# A nanobody against a CMP/dCMP-type deaminase domain

The starting design was a 114-residue nanobody modelled against a CMP/dCMP-type deaminase domain-containing protein, lying across a helix and the adjoining strand edge.

Target sequence: MADETIVLNQLDEARLARQLKWDRRFLEIAQKVADWSKDPSTKVGTIIIDRNNRLVSTGYNGFPQGVLDLPERYNDRNAKYSMIIHSELNAIIFAKRDLRGYTLYSYPLQPCDRCAGPIIQTGIKRCVAPPCPPDKDTRWQKSFQVAQTMFKEAGVRLDLIELSPKYLGGISA

Starting binder: QVQLVESGGGLVQAGGSLRLSCAASGSISSLYGIGWYRQAPGKQRELVAAIVYVTRIEYADSVKGRFTLSRDNAKNTVYLQMNSLKPEDTAVYYCNVIDEDKYWGQGTQVTVSS

This is the structural model for those sequences.
């Protein structure tokens, strides 16, 4: 009967509640980081958190440091595609340390297929992001589906959390 | 503000089944974690099943394989299907958000007779 007095195998509400609380907090930080992007149409922010809930790195999508942020480049799809660095890649590069076992938060979108590969190769074990809106362009949905497949096969956990003003305490009835 | 109300409890014989409902006043897709809790007389309230994030469901060891949690976003409802009920499952059952600060409703009584 000694096993029944040990609560280590019970569903741990405190762990789940703490994880959800910190996931919401970290997505809010990623949202603030996204606001720093100069991309007029798509602003994405990423943060990386260590195993002790410490902020390690931030990144937002933008041109590399020293490359001019000319409005015509952001308004020209071909120029933007060629020059832009994704928020996830910026956060990874700026971290300048081993990322094995860390968690990546991205807002307002999960990592795409182009970022999934680098994320996997860093040893990051978990990604957290809002789910893709159902009315998003088919190209985006296919890219996210490929990323989800890569994460699943590589053992990278992807948790999708919808940010809502009501749930985050931002709207009273 | 989303409020959660439990229903579906009752008296059932051991080995029987019940389905509990947790109805929300607003969209449950905006809630990141919803759990079913139970409290037997003289015992602490315990979390027995949880749905977190979009698809992750976890169960306490005492109910695995017997209880099934599901979410119906169209009806703004979370269900707990309880099969193979035992007298030890007798308790008041509550649904709530999985959060450090929360308020408890009246719950719904489940009584399993031998």
């Amino acid at each position: 009967m000694a096993d029944e007095t040990i609560v280590l195998n019970q569903l741990d509400e405190a762990r789940l509640a703490r994880q959800l609380k910190w996931d919401r907090r970290f997505l809010e930080i990623a949202q603030k980081v996204a606001d720093w992007s100069k991309d007029p149409s798509t602003k994405v922010g990423t943060i990386i958190i260590d195993r002790n809930n410490r902020l390690v790195s931030t990144g937002y999508n933008g041109f590399p440091q020293g490359v001019l942020d000319l409005p015509e480049r952001y308004n020209d799809r071909n120029a933007k595609y060629s020059m832009i660095i994704h928020s996830e890649l910026n956060a990874i590069i700026f971290a300048k340390r081993d990322l094995r076992g860390y968690t990546l938060y991205s807002y307002p979108l999960q990592p795409c297929d182009r970022c999934a590969g680098p994320i996997i190769q860093t040893g990051i074990k978990r990604c957290v992001a809002p789910p893709c809106p159902p009315d998003k362009d088919t190209r985006w949905q296919k890219s996210f589906q490929v990323a989800q497949t890569m994460f699943k096969e590589a053992g990278v956990r992807l948790d999708l959390i919808e940010l809502s003003p009501k749930y985050l305490g931002g709207i009273s009835a | 503000q989303v409020q959660l109300v439990e229903s579906g409890g009752g008296l059932v014989q051991a080995g029987g089944s019940l389905r509990l409902s947790c109805a929300a006043s607003g969209s449950i897709s905006s809630l990141y974690g919803i759990g079913w809790y139970r409290q037997a007389p003289g015992k602490q309230r315990e979390l027995v099943a949880a749905i977190v994030y979009v698809t992750r469901i976890e169960y306490a060891d005492s109910v695995k394989g017997r209880f099934t949690l599901s979410r119906d976003n169209a009806k703004n409802t979370v269900y707990l299907q309880m099969n193979s009920l035992k007298p030890e499952d007798t308790a008041v059952y509550y649904c709530n958000v999985i959060d450090e600060d929360k308020y408890w409703g009246q719950g719904t009584q489940v009584t399993v007779s031998s």

All structures and binding outcomes here came from computation rather than experiment. Numbering is sequential along each chain, not by an antibody scheme.

In CDR3, binder I98 rested on target helix residues L16, A17 and L20, while binder D99, E100 and K102 paired with target R24, K21 and E13. In CDR2, binder V54 shared a backbone hydrogen bond with target L160, and binder Y53 spanned helix and strand. Each step mutated the template, the best binder up to then.

## 1. Positions 31 and 32

Mutating L to Y at position 31 and Y to D at position 32 made no clear difference to predicted complex formation. Position 31 made no lasting contact either way. Binder D32 traded the ring's broad packing and hydrogen bond for a salt bridge to target R24, perhaps an even exchange. The template was unchanged.

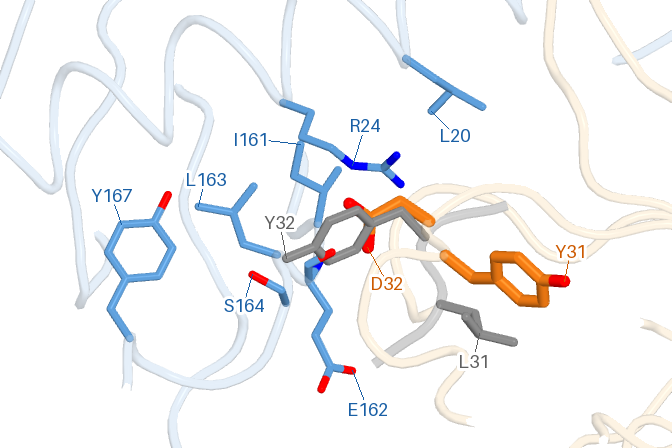
Y to D at 32 and L to Y at 31 near target R24 and I161, with old side chains gray, new ones orange and target residues blue. These views use one predicted model apiece and draw its polar contacts as dashes; the text goes by what most predictions agree on, which may be fewer bonds.

## 2. Positions 31 and 53

The variant with L to F at position 31 and Y to V at position 53 was predicted to lose affinity and was dropped. Phenylalanine only grazed target E162, and valine lacked tyrosine's hydrogen bonds to target Q19, D23 and R126. The binder shifted, its E100 losing the bridge to target K21. Neither mutation could be blamed alone.

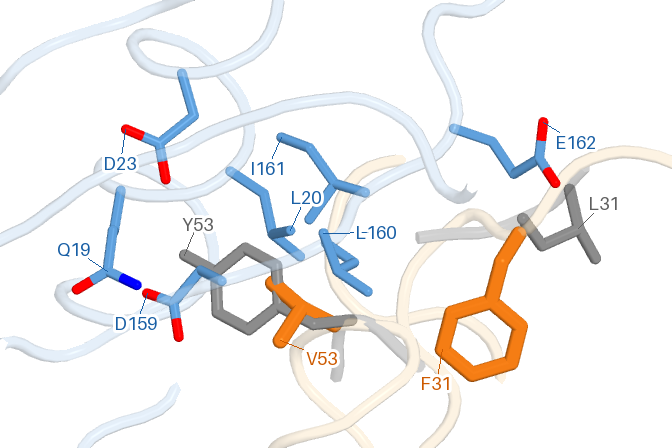
Y to V at 53 and L to F at 31, with target D159, I161 and E162.

## 3. Position 53

For this binder, Y to R at position 53 greatly hindered predicted binding. No reliable pose emerged, and the template stood. Although target D23 and D159 offered negative charge, the tyrosine had also touched target R126, which may have repelled arginine.

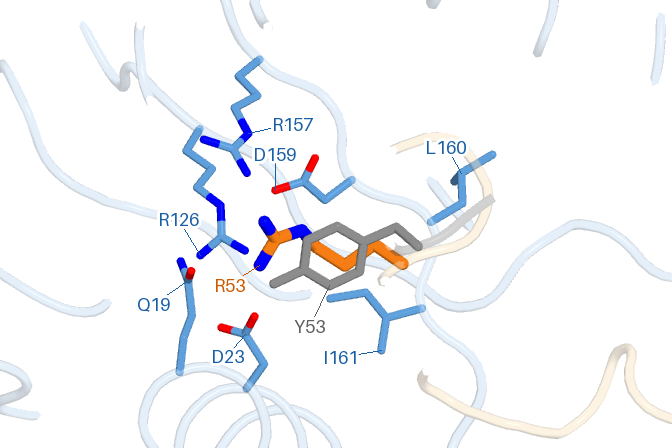
Y to R at 53, with target D23, R126 and D159.

## 4. Position 33

In predicted binding, G to L at position 33 made the binder far inferior to the template. Glycine had just brushed target L20, and the discarded variant could not be placed with confidence. There was probably no room for a bulky side chain.

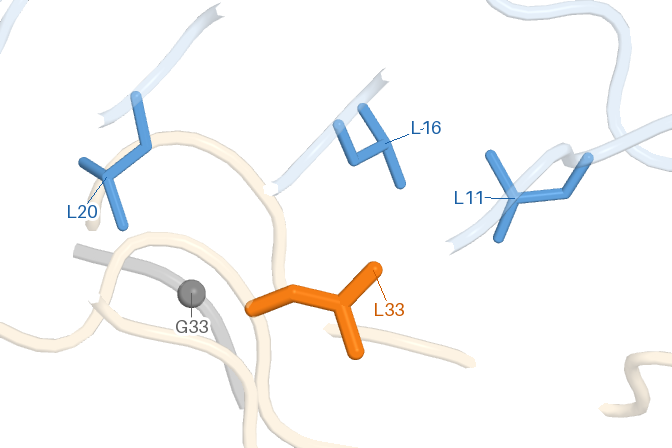
G to L at 33, with target L16 and L20.

## 5. Positions 50 and 100

With A to R at position 50 and E to G at position 100, the binder was expected to bind worse. The pose became uncertain, and neither mutation was kept. Arginine may have crowded target L11 and L16, which alanine had lightly touched, while glycine could not pair with target K21. Either could have been responsible.

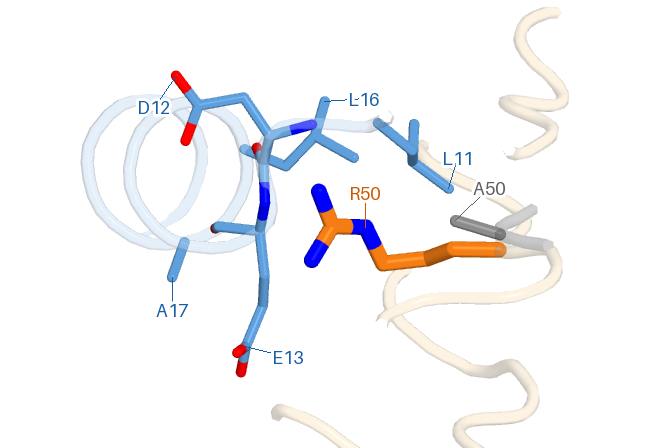
A to R at 50, laid onto the template's pose, with target L11 and L16.

## 6. Position 58

The computed affinity conferred by E to Y at position 58 roughly equalled that of the template, which stayed. In a shifted pose, a salt bridge to target R15 gave way to wider packing across target L8, L11 and L16. Nonpolar contact apparently offset the lost charge pair.

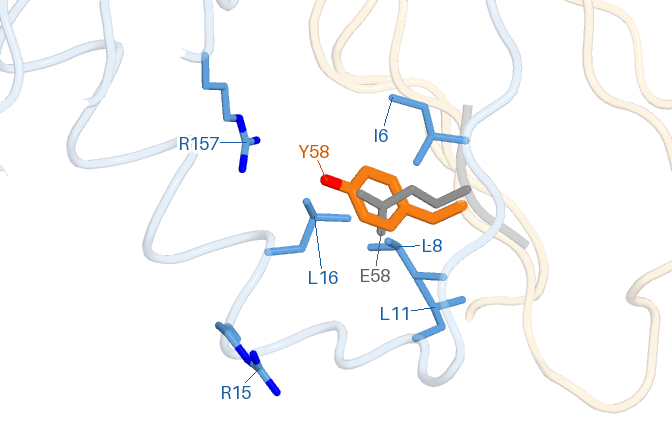
E to Y at 58, with target L8, L11, R15 and L16.

## 7. Position 53

Mutating Y to S at position 53 had little consequence for predicted complex formation, and tyrosine was retained. The binder moved, and serine merely skimmed target D159, L160 and I161, making none of the former hydrogen bonds. The contacts did not explain this tolerance.

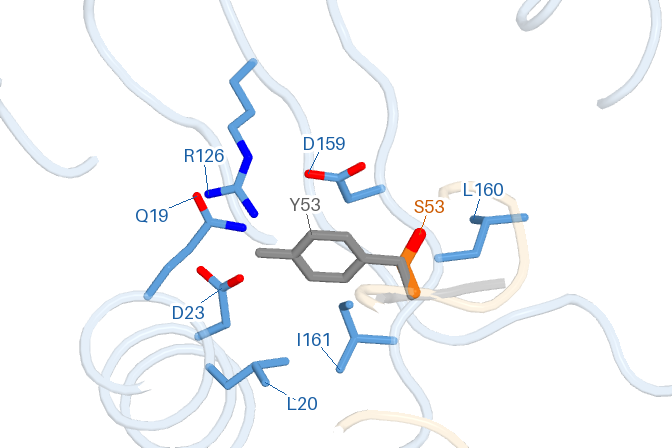
Y to S at 53, with target Q19, D23 and D159.

## 8. Positions 55 and 99

The variant with T to N at position 55 and D to E at position 99 was predicted to gain affinity and became the template. Where threonine had made no stable contact, asparagine hydrogen-bonded to the backbone of target L158 and L160. An amide, being both donor and acceptor, suits a strand edge. The salt bridge from binder position 99 meanwhile moved from target R24 to K166, so credit could not be divided.

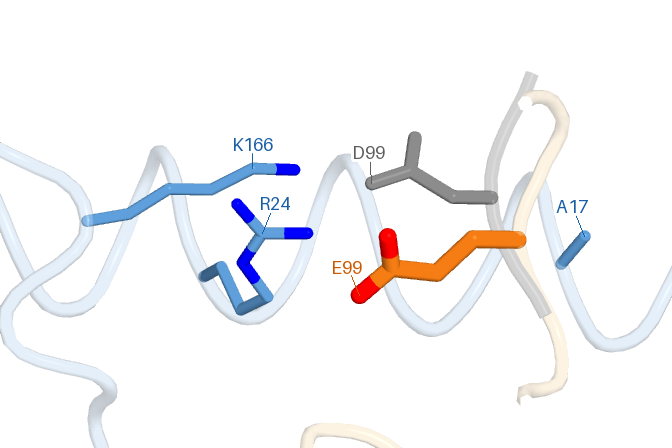
D to E at 99, with target R24 and K166.

## 9. Position 53

For this binder, Y to K at position 53 severely hindered modelled binding and was rejected. Tyrosine's contacts with helix and strand gave way to no dependable pose. As with arginine, a long cation seemed ill suited beside target R126.

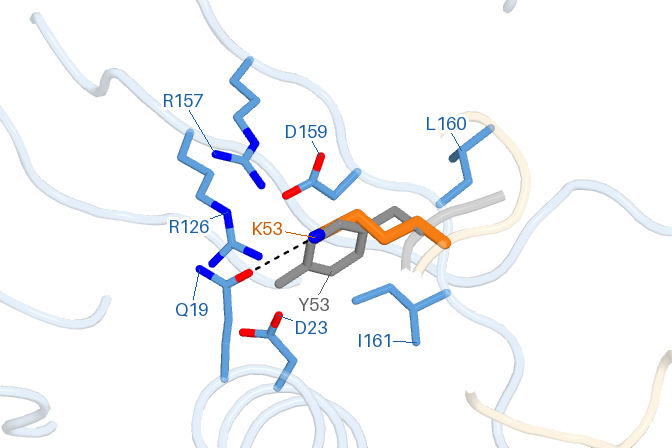
Y to K at 53, with target D23, R126 and R157.

## 10. Position 52

In computed binding, V to P at position 52 made the binder superior to the template, and it was carried forward. Proline lay against target L16 and L20 just as valine had, but binder Y53 now reached target L20, and binder V54 target E162. Proline's ring may have held CDR2 in a favorable shape.

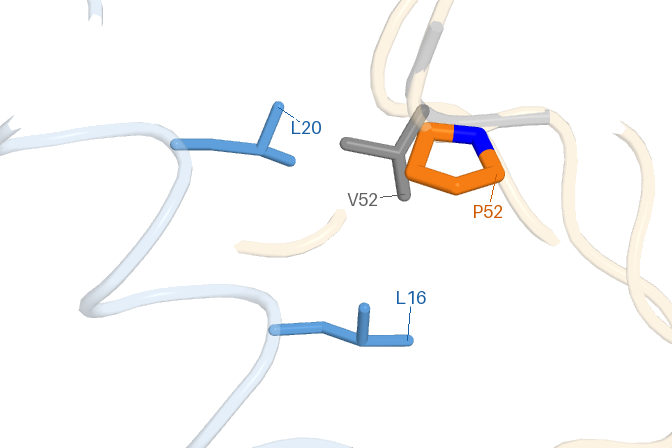
V to P at 52, with target L16 and L20.

## 11. Position 32

With Y to T at position 32, the binder was expected to bind better, giving a new template. Tyrosine had leaned on target R24, I161 and E162, whereas threonine made no persistent contact. The contacts did not explain the gain, though the accompanying shift may have seated the binder more comfortably.

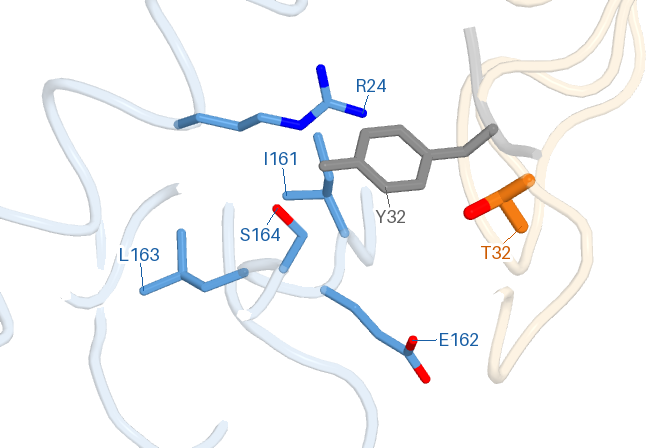
Y to T at 32, with target R24, I161 and E162.

## 12. Position 98

The predicted affinity conferred by I to G at position 98 trailed far behind the template's, so isoleucine stayed. It had covered target L16, A17 and L20, whereas glycine scarcely reached A17. The binder shifted, and its E100 parted from target K21. Uncovering the hydrophobic helix face was the likely cost.

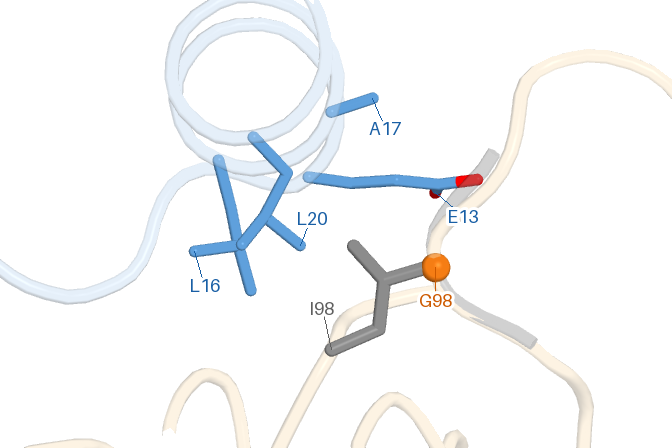
I to G at 98, with target L16, A17 and L20.

## 13. Positions 55 and 99

Mutating N to T at position 55 and E to D at position 99 brought a loss in predicted complex formation, and this reversal of step 8 was dropped. In a shifted pose, binder position 55 and its neighbor R56 lost their hydrogen bonds to the target backbone. Both acids at position 99 touched the target only faintly, which pointed to asparagine without isolating it.

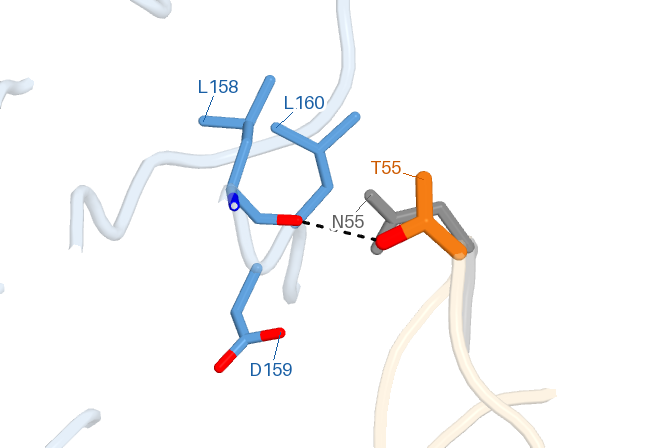
N to T at 55, with target L158, D159 and L160.

## 14. Positions 29 and 53

The variant with S to E at position 29 and Y to M at position 53 was predicted to lose much affinity and was set aside. Binder position 29 swapped a hydrogen bond to target E162 for a salt bridge to target K166. Methionine kept the strand packing without the hydrogen bonds. The binder moved, losing contacts with target L20, K21 and L158, and either mutation might have caused this.

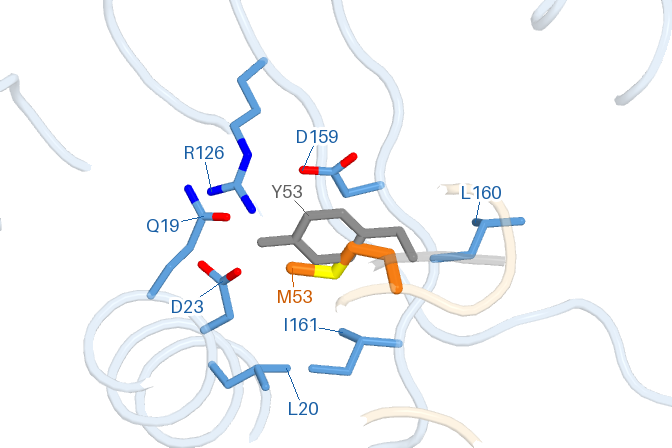
Y to M at 53, with target Q19, D159 and I161.

## 15. Positions 53 and 54

For this binder, Y to R at position 53 with V to K at position 54 strongly hindered predicted binding. No convincing pose remained, and the template stood. Valine had nestled against target P131 and L160, but lysine's effect was unclear, since arginine alone had been so damaging in step 3.

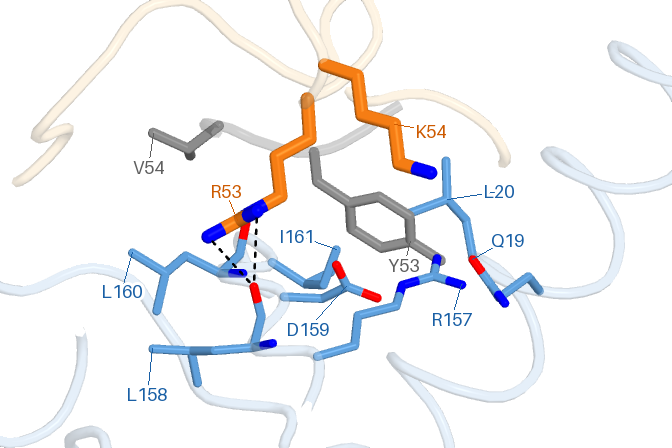
Y to R at 53 and V to K at 54, with target R157, D159 and L160.

## 16. Position 53

In modelled binding, Y to R at position 53 made the binder far inferior to the template, which was kept. Tyrosine had still bonded to target Q19, D23 and R126, and arginine again left the pose unresolved. The gains elsewhere evidently did not make a cation acceptable here.

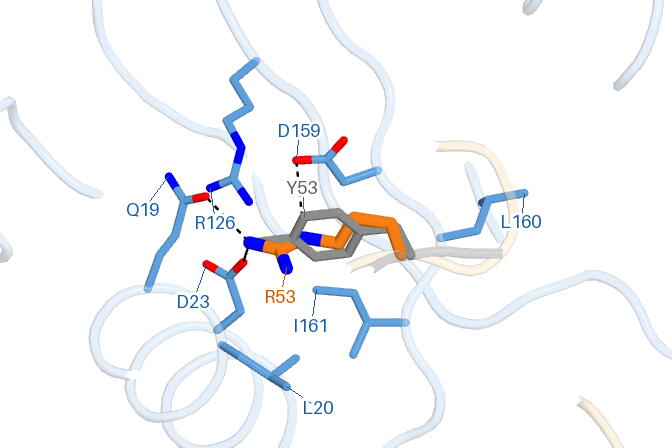
Y to R at 53, with target Q19, D23 and R126.

## The final design and what the target wants

The best design came from step 11 and was predicted to bind far better than the start, with a confidently modelled interface. It carried Y to T at position 32, V to P at position 52, T to N at position 55 and D to E at position 99.

Final binder: QVQLVESGGGLVQAGGSLRLSCAASGSISSLTGIGWYRQAPGKQRELVAAIPYVNRIEYADSVKGRFTLSRDNAKNTVYLQMNSLKPEDTAVYYCNVIEEDKYWGQGTQVTVSS

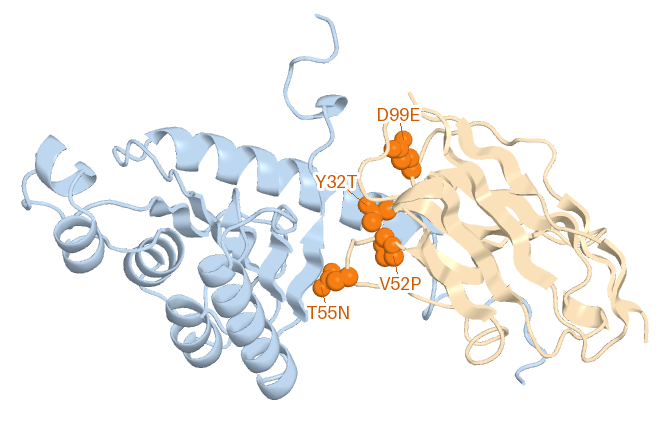
The final complex, with the target pale blue, the binder pale orange and the mutated side chains as orange spheres.

On the helix, the predictions favored nonpolar cover for target L16 and L20, supplied by binder I98 and P52. Around it, binder E100 and K102 paired with target K21 and E13. Along the strand, they favored hydrogen bonds to the target backbone from binder V54, N55 and R56, with the amide at 55 probably important.

Elsewhere on the binder, they preferred threonine to tyrosine at 32, accepted tyrosine or serine at 53, and tolerated glutamate or tyrosine at 58. They weighed most clearly against arginine or lysine at 53, bulk at 33 and removal of the hydrophobic side chain at 98.